# Reading a Binding Surface: An Antibody Fv on Immunity Protein 50

The surface at issue is a run of neighbouring strands and loops on Immunity protein 50. It mixes acidic residues (Asp21, Glu30, Glu43, Glu49, Asp120) with greasy or aromatic ones (Leu3, Leu8, Trp37, Trp117, Val119), and Arg41 adds a positive charge. The binder is an antibody Fv, with heavy and light variable domains called HC and LC here. Every structure and every binding effect below is a computed prediction; nothing has been measured.

In the starting model, HC CDR-H1 and CDR-H2 reach mostly polar and charged target residues, CDR-H3 runs along Trp117 to Val119, and LC CDR-L1 covers Arg41. Residues are numbered sequentially along each chain, not by an antibody scheme. Each candidate is compared with the incumbent, the best design so far.

Target sequence: MILEFNELPWSDATLVAVSVDRSNPGNQDEVVVHVRWPDGRNEQVTFVECRGARLALNFGVLGEDTIERAYVDDGSEVLADCRQRWAASGVLLPELQCFRIETCTTGSSLDILAMSWQVDPQ

Starting binder sequence: VH: EVKLEESGGGLVQPGGSMKLSCAASGFKFNRFSMNWVRQSPEKGLEWVAEIKHRTHKYAIYYAESVKERFTILRDDSKSSVYLQMNSLRAEDTGIYYCSRQPGGYSSNKLDLIYVWGAGTTVTVSS VL: DIQMTQSPTSLSASVGETVTITCRTSENIFTYLTWYQQKQGKSPQVLVYNADYLQDGVPSRFSGSGSGTQYSLKINSLQPEDFGTYYCQHYSKHPYTFGGGTKLEIK

The two are predicted to dock like this:
Amino acid sequence: MILEFNELPWSDATLVAVSVDRSNPGNQDEVVVHVRWPDGRNEQVTFVECRGARLALNFGVLGEDTIERAYVDDGSEVLADCRQRWAASGVLLPELQCFRIETCTTGSSLDILAMSWQVDPQ
Amino acid sequence: EVKLEESGGGLVQPGGSMKLSCAASGFKFNRFSMNWVRQSPEKGLEWVAEIKHRTHKYAIYYAESVKERFTILRDDSKSSVYLQMNSLRAEDTGIYYCSRQPGGYSSNKLDLIYVWGAGTTVTVSS
Amino acid sequence: DIQMTQSPTSLSASVGETVTITCRTSENIFTYLTWYQQKQGKSPQVLVYNADYLQDGVPSRFSGSGSGTQYSLKINSLQPEDFGTYYCQHYSKHPYTFGGGTKLEIK
């Protein structure tokens, strides 16, 4: 069985942290989202072989930043623009997807362009 | 094909040292945590150590029974994981396996194939 | 450490029967559980991970289920090659402990 991104228990999860390590560019282009699920588990969602990320992060609110929803954004203009730029260089990215995460406590949003993702226990 | 091949086992006296090696192939080694597990008739299967991958900062965990005596190491450029065992005791005797154990989910189905090597035997005896 | 209690310790069954092996845990492991089969002289082979996900290449007569502290492995229509020892292991937190095993003997 293939686990789908949209089937993870995003609703009422907590966005704990977002990490981006730029020390190995081109070889390890990753965004790591640290999540506490509604059942209390802590896991890391790693977006692998990223081609871009847009992070609109809001701060200054006391409390946990609860995830409202997260999904694969099939209609993403960010994804379409990214594919166009790479195609101009002769590179097709058919596996690339846009992963969108929206929070309700702060109203933050993440748009992550990645070839795949994985989830690991904390 | 995902493969793990252990080597380096043998006979060693109590108090001695030994280094086990595990060569991996058929997957993107640097994206996976690696584990050592041992098996003996007396204790059955016993998890020994884990080393995470680069995304998780190569975090290392040991079973309490081997802590401060064993060191797990990895070399991503050689797709290999190692177990340095010092101050060996009779109770460390067993078959040692390296494994890519299940740890999470992935969007890539090939990343969900979890395997153990065939094992290498360590005998600690006077 | 999380204690993993397998039952039964041993089991004899005939070809064609359906058997169930259980694994109880001393605390919630959130479905972070793997079932292994070990045939004599071989290393353990993964059958099921995350409690109910069948690894590719494993016959569909194997299935896993459970949640919380109680998990099961079911083998439908038992075959002669299913003889061996079955183990559960959790990976919810360190250390990743194993059950004591269930020896399955074919009559």

## HC Thr55, Ser107 and their neighbours

Is HC p.Thr55Asp/p.Ser107Ala predicted to compromise binding relative to the incumbent?

Yes, severely, and the incumbent stays. The model finds no dependable pose, so no new contacts can be read. In the incumbent, CDR-H2 Thr55 hydrogen-bonds target Glu30, while CDR-H3 Ser107 packs on target Trp117 and bonds its backbone. Asp probably repels Glu30, since both are negative, but the pair doesn't show which change does the harm.

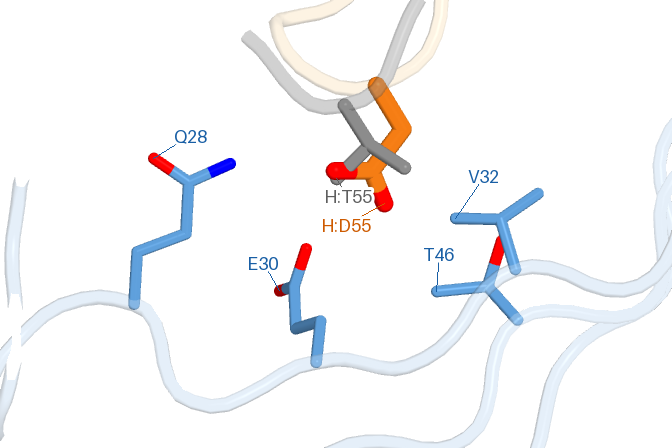
HC p.Thr55Asp near target Gln28, Glu30, Val32 and Thr46, with the old side chain gray, the new one orange and the target's residues blue. Throughout, dashed lines are the polar contacts of just the one model drawn; only those that persist from model to model count as bonds in the text.

Does HC p.Tyr105Trp/p.Ser107Val gain or lose predicted affinity for the target?

It loses a great deal, and the incumbent stays. Again no reliable pose emerges. CDR-H3 Tyr105 had packed on target Leu3 and Val119 and paired backbone to backbone with Val119; Ser107 had held Trp117. Val has no hydroxyl to replace Ser107's side-chain bond, a plausible cause, though the two changes arrive together.

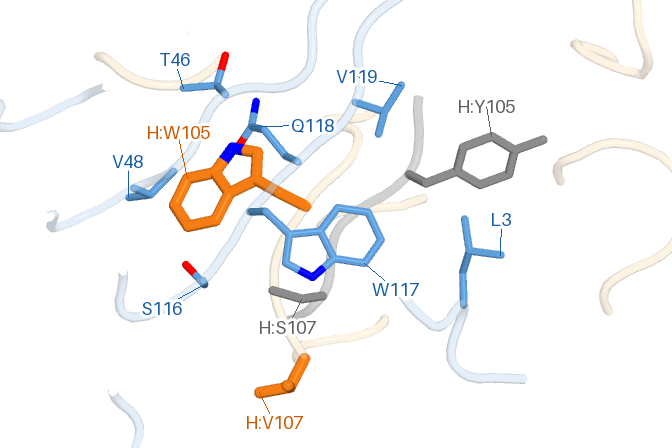
HC p.Tyr105Trp/p.Ser107Val, laid onto the incumbent's pose, near target Leu3, Trp117, Gln118 and Val119.

Imagine a candidate that differs from the incumbent only by HC p.His56Arg/p.Ser107Trp. How would its predicted affinity compare?

Far lower, so the incumbent stays. The pose is once more unreliable. CDR-H2 His56 had bonded target Gln44 and packed on Gln44 and Asp120. Trp is much larger than Ser and may not fit where Ser107 meets Trp117, but the share owed to Arg56 is unknown.

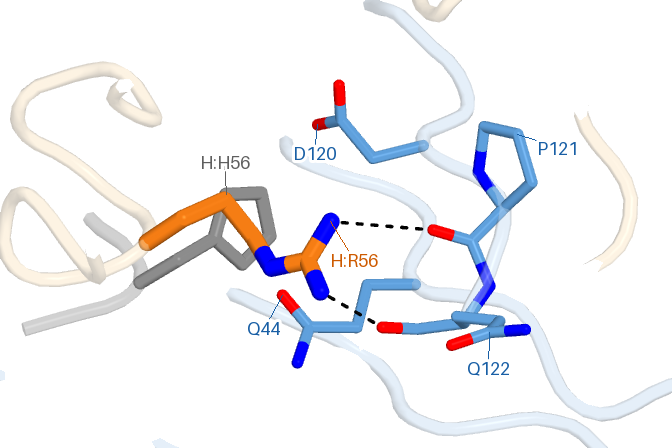
HC p.His56Arg near target Gln44, Asp120, Pro121 and Gln122.

Does HC p.Tyr105Trp, on its own, improve predicted binding?

No, it is roughly neutral, and the incumbent keeps Tyr105. Trp105 packs on target Ile2, Leu3 and Trp117, and its side chain bonds the backbone of Leu3. It keeps the backbone pairing with Val119 but no longer packs there, and HC Ser106 stops packing on Gln118. One large aromatic ring seems able to stand in for another. The heavy loss in the earlier pair with Trp105 therefore depends on Val107, alone or in combination.

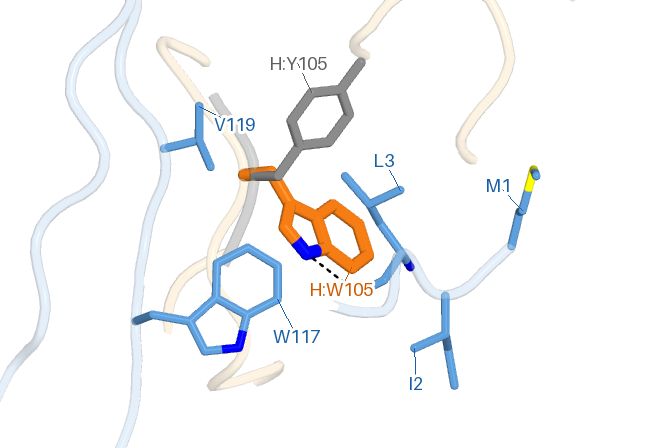
HC p.Tyr105Trp near target Met1, Ile2, Leu3, Trp117 and Val119.

Is HC p.Thr55Lys predicted to be a gain-of-affinity substitution?

No, it reduces predicted affinity sharply, and the incumbent stays. No trustworthy pose results, so the fate of Thr55's bond to target Glu30 can't be seen. Lys should attract Glu30, so charge alone doesn't explain the loss; its longer side chain may simply not fit.

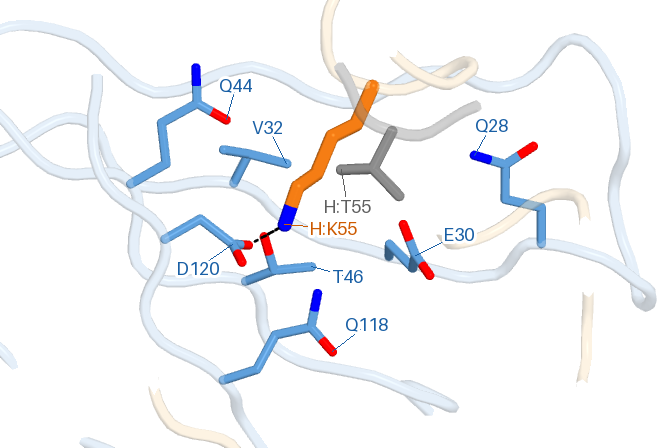
HC p.Thr55Lys near target Glu30, Val32, Gln44, Gln118 and Asp120.

## HC CDR-H1 and the light-chain loop

Does HC p.Arg31Lys/p.Lys57Asn compromise predicted binding relative to the incumbent?

No, it matches it, and the incumbent stays unchanged. CDR-H1 Arg31 gives up a salt bridge with target Glu49 and packing on Val48; CDR-H2 Lys57 gives up a salt bridge with Asp21. Neither replacement holds a lasting contact. HC Tyr105 gains a side-chain bond to the backbone of Leu3 but stops packing on Val119, and Ser106 leaves Gln118. These salt bridges may add little because charged groups must shed water to form them.

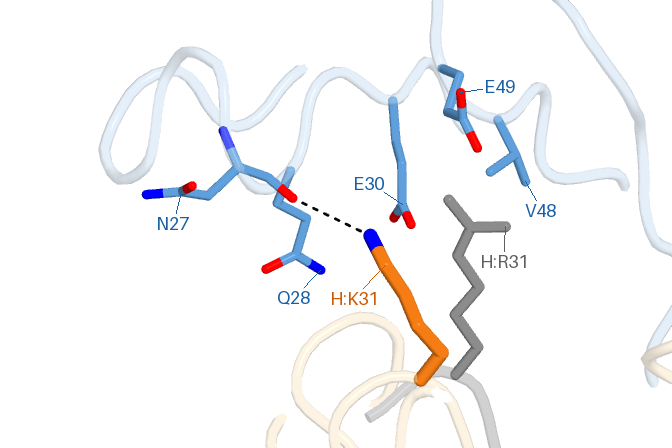
HC p.Arg31Lys near target Asn27, Gln28, Glu30, Val48 and Glu49.

Tell me whether LC p.Phe30Gly/p.Tyr32Arg gains or loses predicted affinity.

It loses affinity by a wide margin, and the incumbent stays. The model offers no pose worth trusting. Both CDR-L1 residues had packed on target Arg41, and Tyr32 had also packed on Pro121 and bonded Glu43. The pair removes both aromatic rings from Arg41, a likely source of trouble, but doesn't separate their contributions.

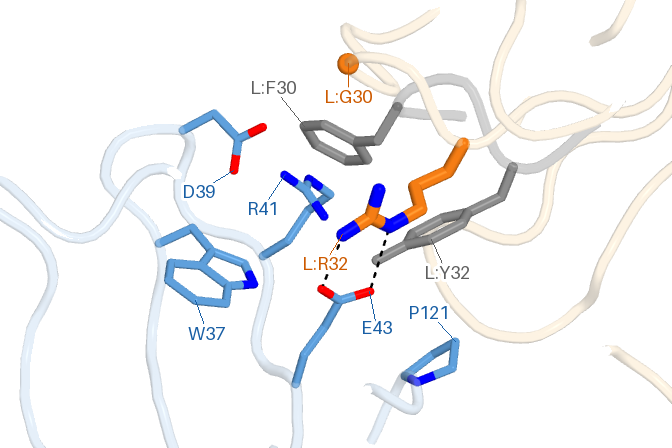
LC p.Tyr32Arg/p.Phe30Gly near target Trp37, Asp39, Arg41, Glu43 and Pro121.

## HC residues 103 to 105 and residue 31

Picture a candidate that differs from the incumbent only by HC p.Gly104Thr. How would its predicted affinity compare?

Much higher, so Thr104 is carried forward. CDR-H3 Gly104 only grazes target Val119, Asp120 and Pro121. Thr104 bonds and packs on Glu43, and pairs backbone to backbone with Val119. HC Tyr105 also gains packing on Ile2 and a bond to Arg41, while HC Arg54 trades contacts with Asn24 and Gln28 for a bond to the backbone of Asn27, and His56 stops packing on Asp120. The likely gain is a small polar side chain where there was none.

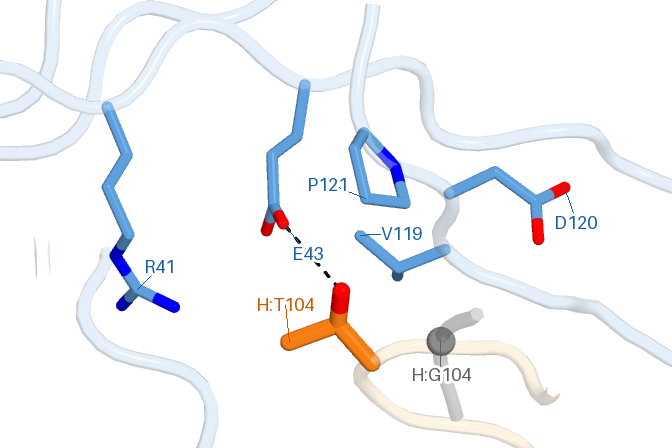
HC p.Gly104Thr near target Arg41, Glu43, Val119, Asp120 and Pro121.

Does HC p.Arg31Met/p.Gly103Leu improve predicted binding?

Yes, plainly, and both changes join the incumbent. Arg31 had packed on target Val48, with its backbone bonded to Gln118; Met31 keeps that backbone bond and packs on Gln118 instead. CDR-H3 Gly103 had only skimmed Val119 and Asp120, whereas Leu103 packs on Gln118 and Asp120. Nearby, HC Arg54 gains a salt bridge with Glu30, and Thr55 shifts its bond from Glu30 to Gln44 and packs on Val32. HC Ser106 leaves Gln118, and LC Tyr32 stops packing on Glu43. Added nonpolar surface may help, with credit shared by the pair.

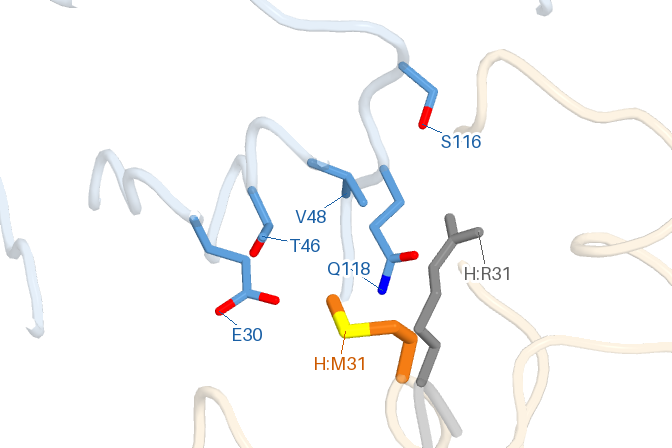
HC p.Arg31Met near target Glu30, Thr46, Val48, Ser116 and Gln118.

Is HC p.Tyr105Met a gain-of-affinity substitution in the predictions?

No, it reduces predicted affinity, and Tyr105 stays. Tyr105 now packs on target Ile2, Leu8, Pro9, Trp37, Trp117 and Val119 and bonds Arg41. Met105 keeps the backbone pairing with Val119 and packs on Leu3, Leu8, Trp117 and Val119, but loses Arg41, Trp37 and Pro9. Met has neither ring nor hydroxyl, which fits the loss.

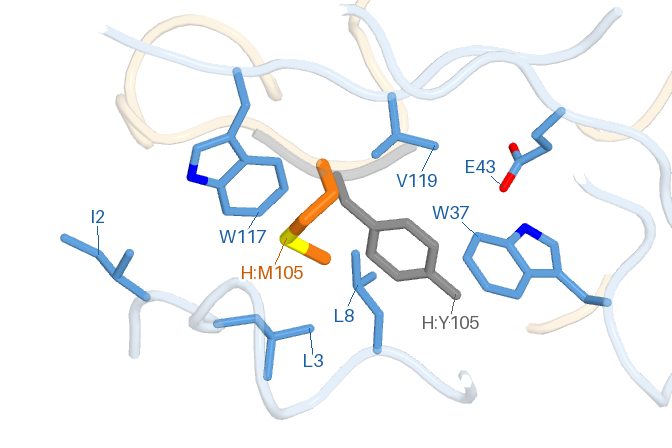
HC p.Tyr105Met near target Leu3, Leu8, Trp37, Trp117 and Val119.

## HC CDR-H2 beside target Gln118 and Asp120

Does HC p.His53Tyr/p.Tyr114Leu compromise predicted binding relative to the incumbent?

No, it is an improvement, and both changes are carried forward. CDR-H2 His53 bonds target Asp120; Tyr53 bonds both Gln118 and Asp120 and packs on Asp120. CDR-H3 residue 114 has no lasting target contact before or after. The larger ring and hydroxyl at 53 are the more visible explanation, though Leu114 isn't tested alone.

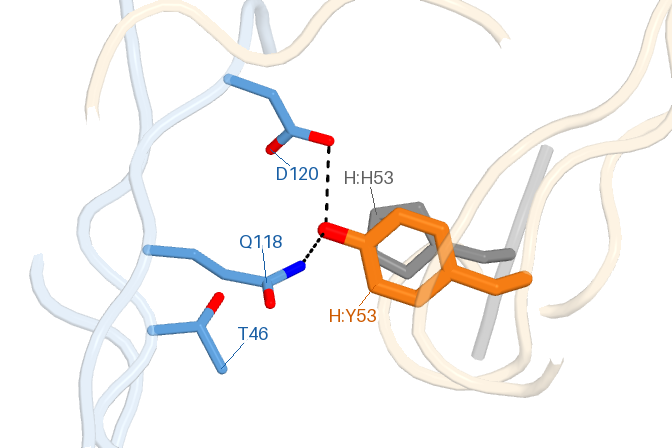
HC p.His53Tyr near target Thr46, Gln118 and Asp120.

Does HC p.Tyr53Gln/p.His56Thr gain or lose predicted affinity for the target?

It loses heavily, and the incumbent stays. Gln53 keeps the bond to target Asp120 but not the one to Gln118, nor the packing. His56 had bonded and packed on both Gln44 and Asp120; Thr56 merely brushes Gln44. Two ring-bearing side chains give way to smaller ones, which may explain the drop, but not how it divides.

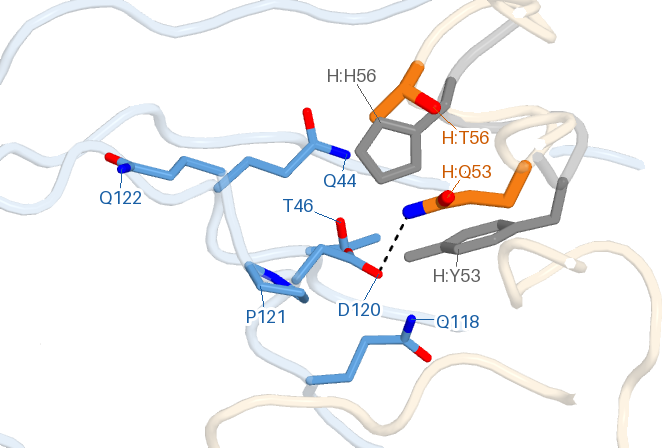
HC p.Tyr53Gln/p.His56Thr near target Gln44, Gln118, Asp120 and Pro121.

## HC CDR-H3 along the target strand, and Thr55 again

Suppose a candidate differs from the incumbent only by HC p.Ser106Val. How would its predicted affinity compare?

Lower, so Ser106 stays. Ser106 makes only glancing contact with target Leu3, Trp117 and Gln118; Val106 does the same and also grazes Met1 and Ile2. HC Thr104 even gains a backbone pairing with Met1. The contacts don't explain this loss.

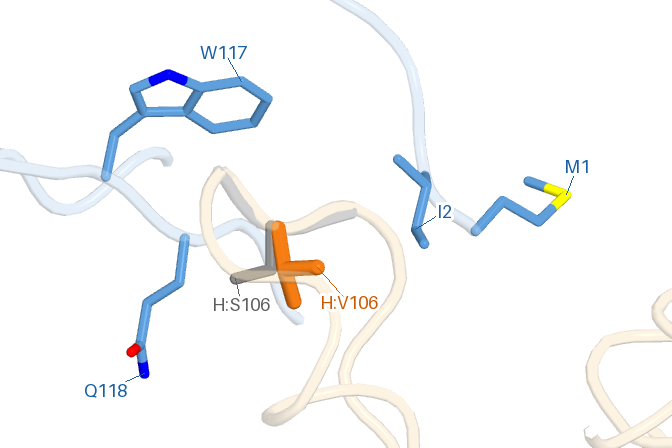
HC p.Ser106Val near target Met1, Ile2, Trp117 and Gln118.

Does HC p.Thr104Gly improve predicted binding?

No, it makes it far worse, and Thr104 stays. Gly104 keeps the backbone pairing with target Val119 but loses the bond to Glu43 and the packing on Glu43 and Val119. New contacts from HC Met31 to Val48, HC Arg54 to Asp21 and LC Phe30 to Asp39 don't make up for it. The side chain itself seems to matter, since the backbone pairing survives without it.

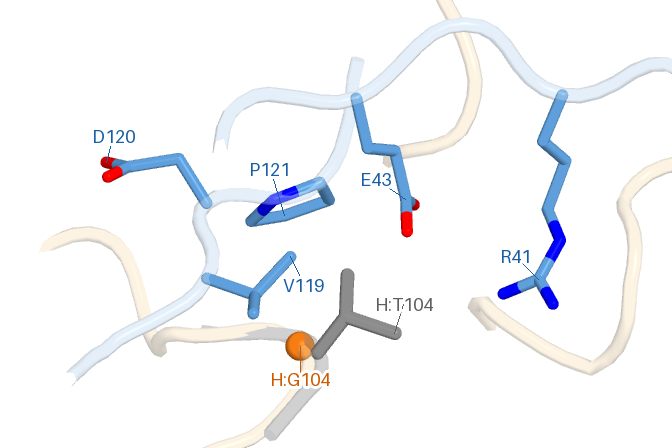
HC p.Thr104Gly near target Arg41, Glu43, Val119, Asp120 and Pro121.

Is HC p.Tyr53Asn/p.Thr104Lys a gain-of-affinity change in the predictions?

No, predicted affinity falls steeply, and the incumbent stays. Lys104 forms a salt bridge with target Glu43 and keeps its packing and backbone pairing. Asn53 keeps only the bond to Asp120, losing Gln118 and the packing. HC His56 also loses its bond to Gln44, and HC Tyr105 its bond to Arg41. Losing the ring at 53 may contribute, but the pair leaves the blame open.

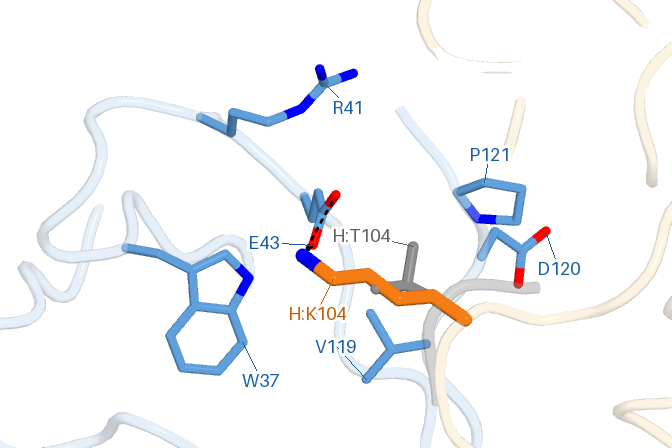
HC p.Thr104Lys near target Trp37, Arg41, Glu43, Val119 and Asp120.

Does HC p.Thr55Asn/p.Tyr105Met compromise predicted binding relative to the incumbent?

Yes, it does, and the incumbent stays. Asn55 keeps the bond to target Glu30 but not the packing. Met105 keeps Trp117 and Val119 but loses Leu3, Leu8, Pro9, Trp37 and the bond to Arg41. Since Met105 alone also lowered predicted affinity in an earlier incumbent, it is the likelier cause; Asn55's part is unresolved.

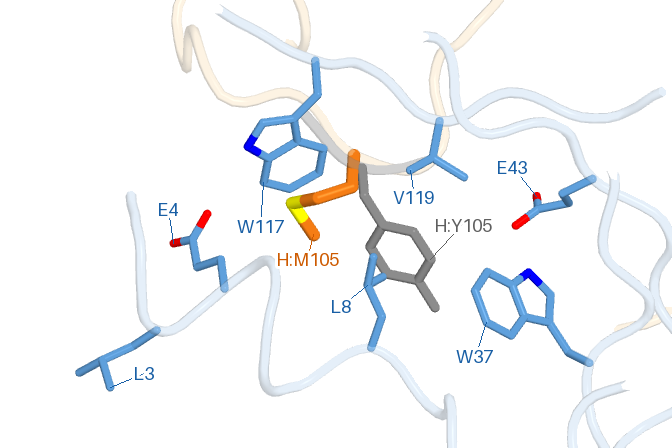
HC p.Tyr105Met near target Leu3, Leu8, Trp37, Trp117 and Val119.

The best design overall is thus the starting binder with HC p.Arg31Met/p.His53Tyr/p.Gly103Leu/p.Gly104Thr/p.Tyr114Leu. It is predicted to bind far better than the start.

Final binder sequence: VH: EVKLEESGGGLVQPGGSMKLSCAASGFKFNMFSMNWVRQSPEKGLEWVAEIKYRTHKYAIYYAESVKERFTILRDDSKSSVYLQMNSLRAEDTGIYYCSRQPLTYSSNKLDLILVWGAGTTVTVSS VL: DIQMTQSPTSLSASVGETVTITCRTSENIFTYLTWYQQKQGKSPQVLVYNADYLQDGVPSRFSGSGSGTQYSLKINSLQPEDFGTYYCQHYSKHPYTFGGGTKLEIK

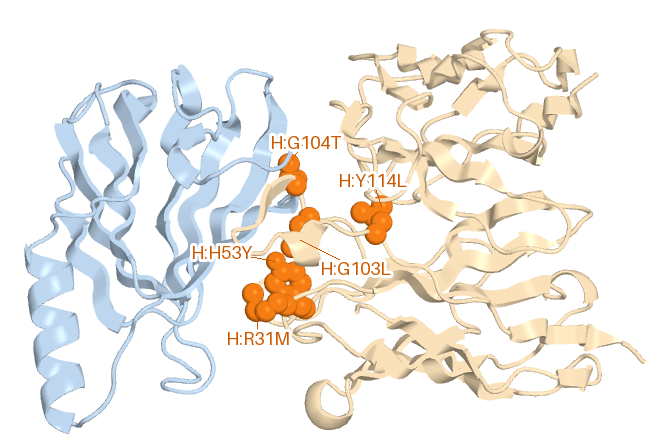
The whole final complex, with the target pale blue, the binder pale orange and the side chains that differ from the start as orange spheres.

## What this target wants from a binder

The predictions favor a CDR-H3 that lies along target Trp117 to Val119 and fills the space around it. HC 104 carries the clearest lesson: Thr, small and polar, meets Glu43, and Gly is much poorer in both directions tested. Lys104 also fared badly, but only alongside a change at 53. HC 105 wants a large aromatic side chain: Tyr and Trp were comparable in the starting design, while Met was worse later. Ser107 is best left alone, since every pair replacing it failed badly, and Ser106 is better than Val for reasons the contacts don't show.

In CDR-H2, Tyr53 suits Gln118 and Asp120, and His56 suits Gln44 and Asp120, though the evidence at both comes from paired changes. Thr55 beside Glu30 should stay small and uncharged: Lys is clearly harmful, and Asp is suspect. Leu103 and Met31 appear useful together. On the light chain, keep the aromatic pair Phe30 and Tyr32 over Arg41.

What to avoid is stripping rings from these positions, or trusting a new salt bridge to pay for lost packing. The early loss of two salt bridges, at HC 31 and 57, cost nothing in the predictions.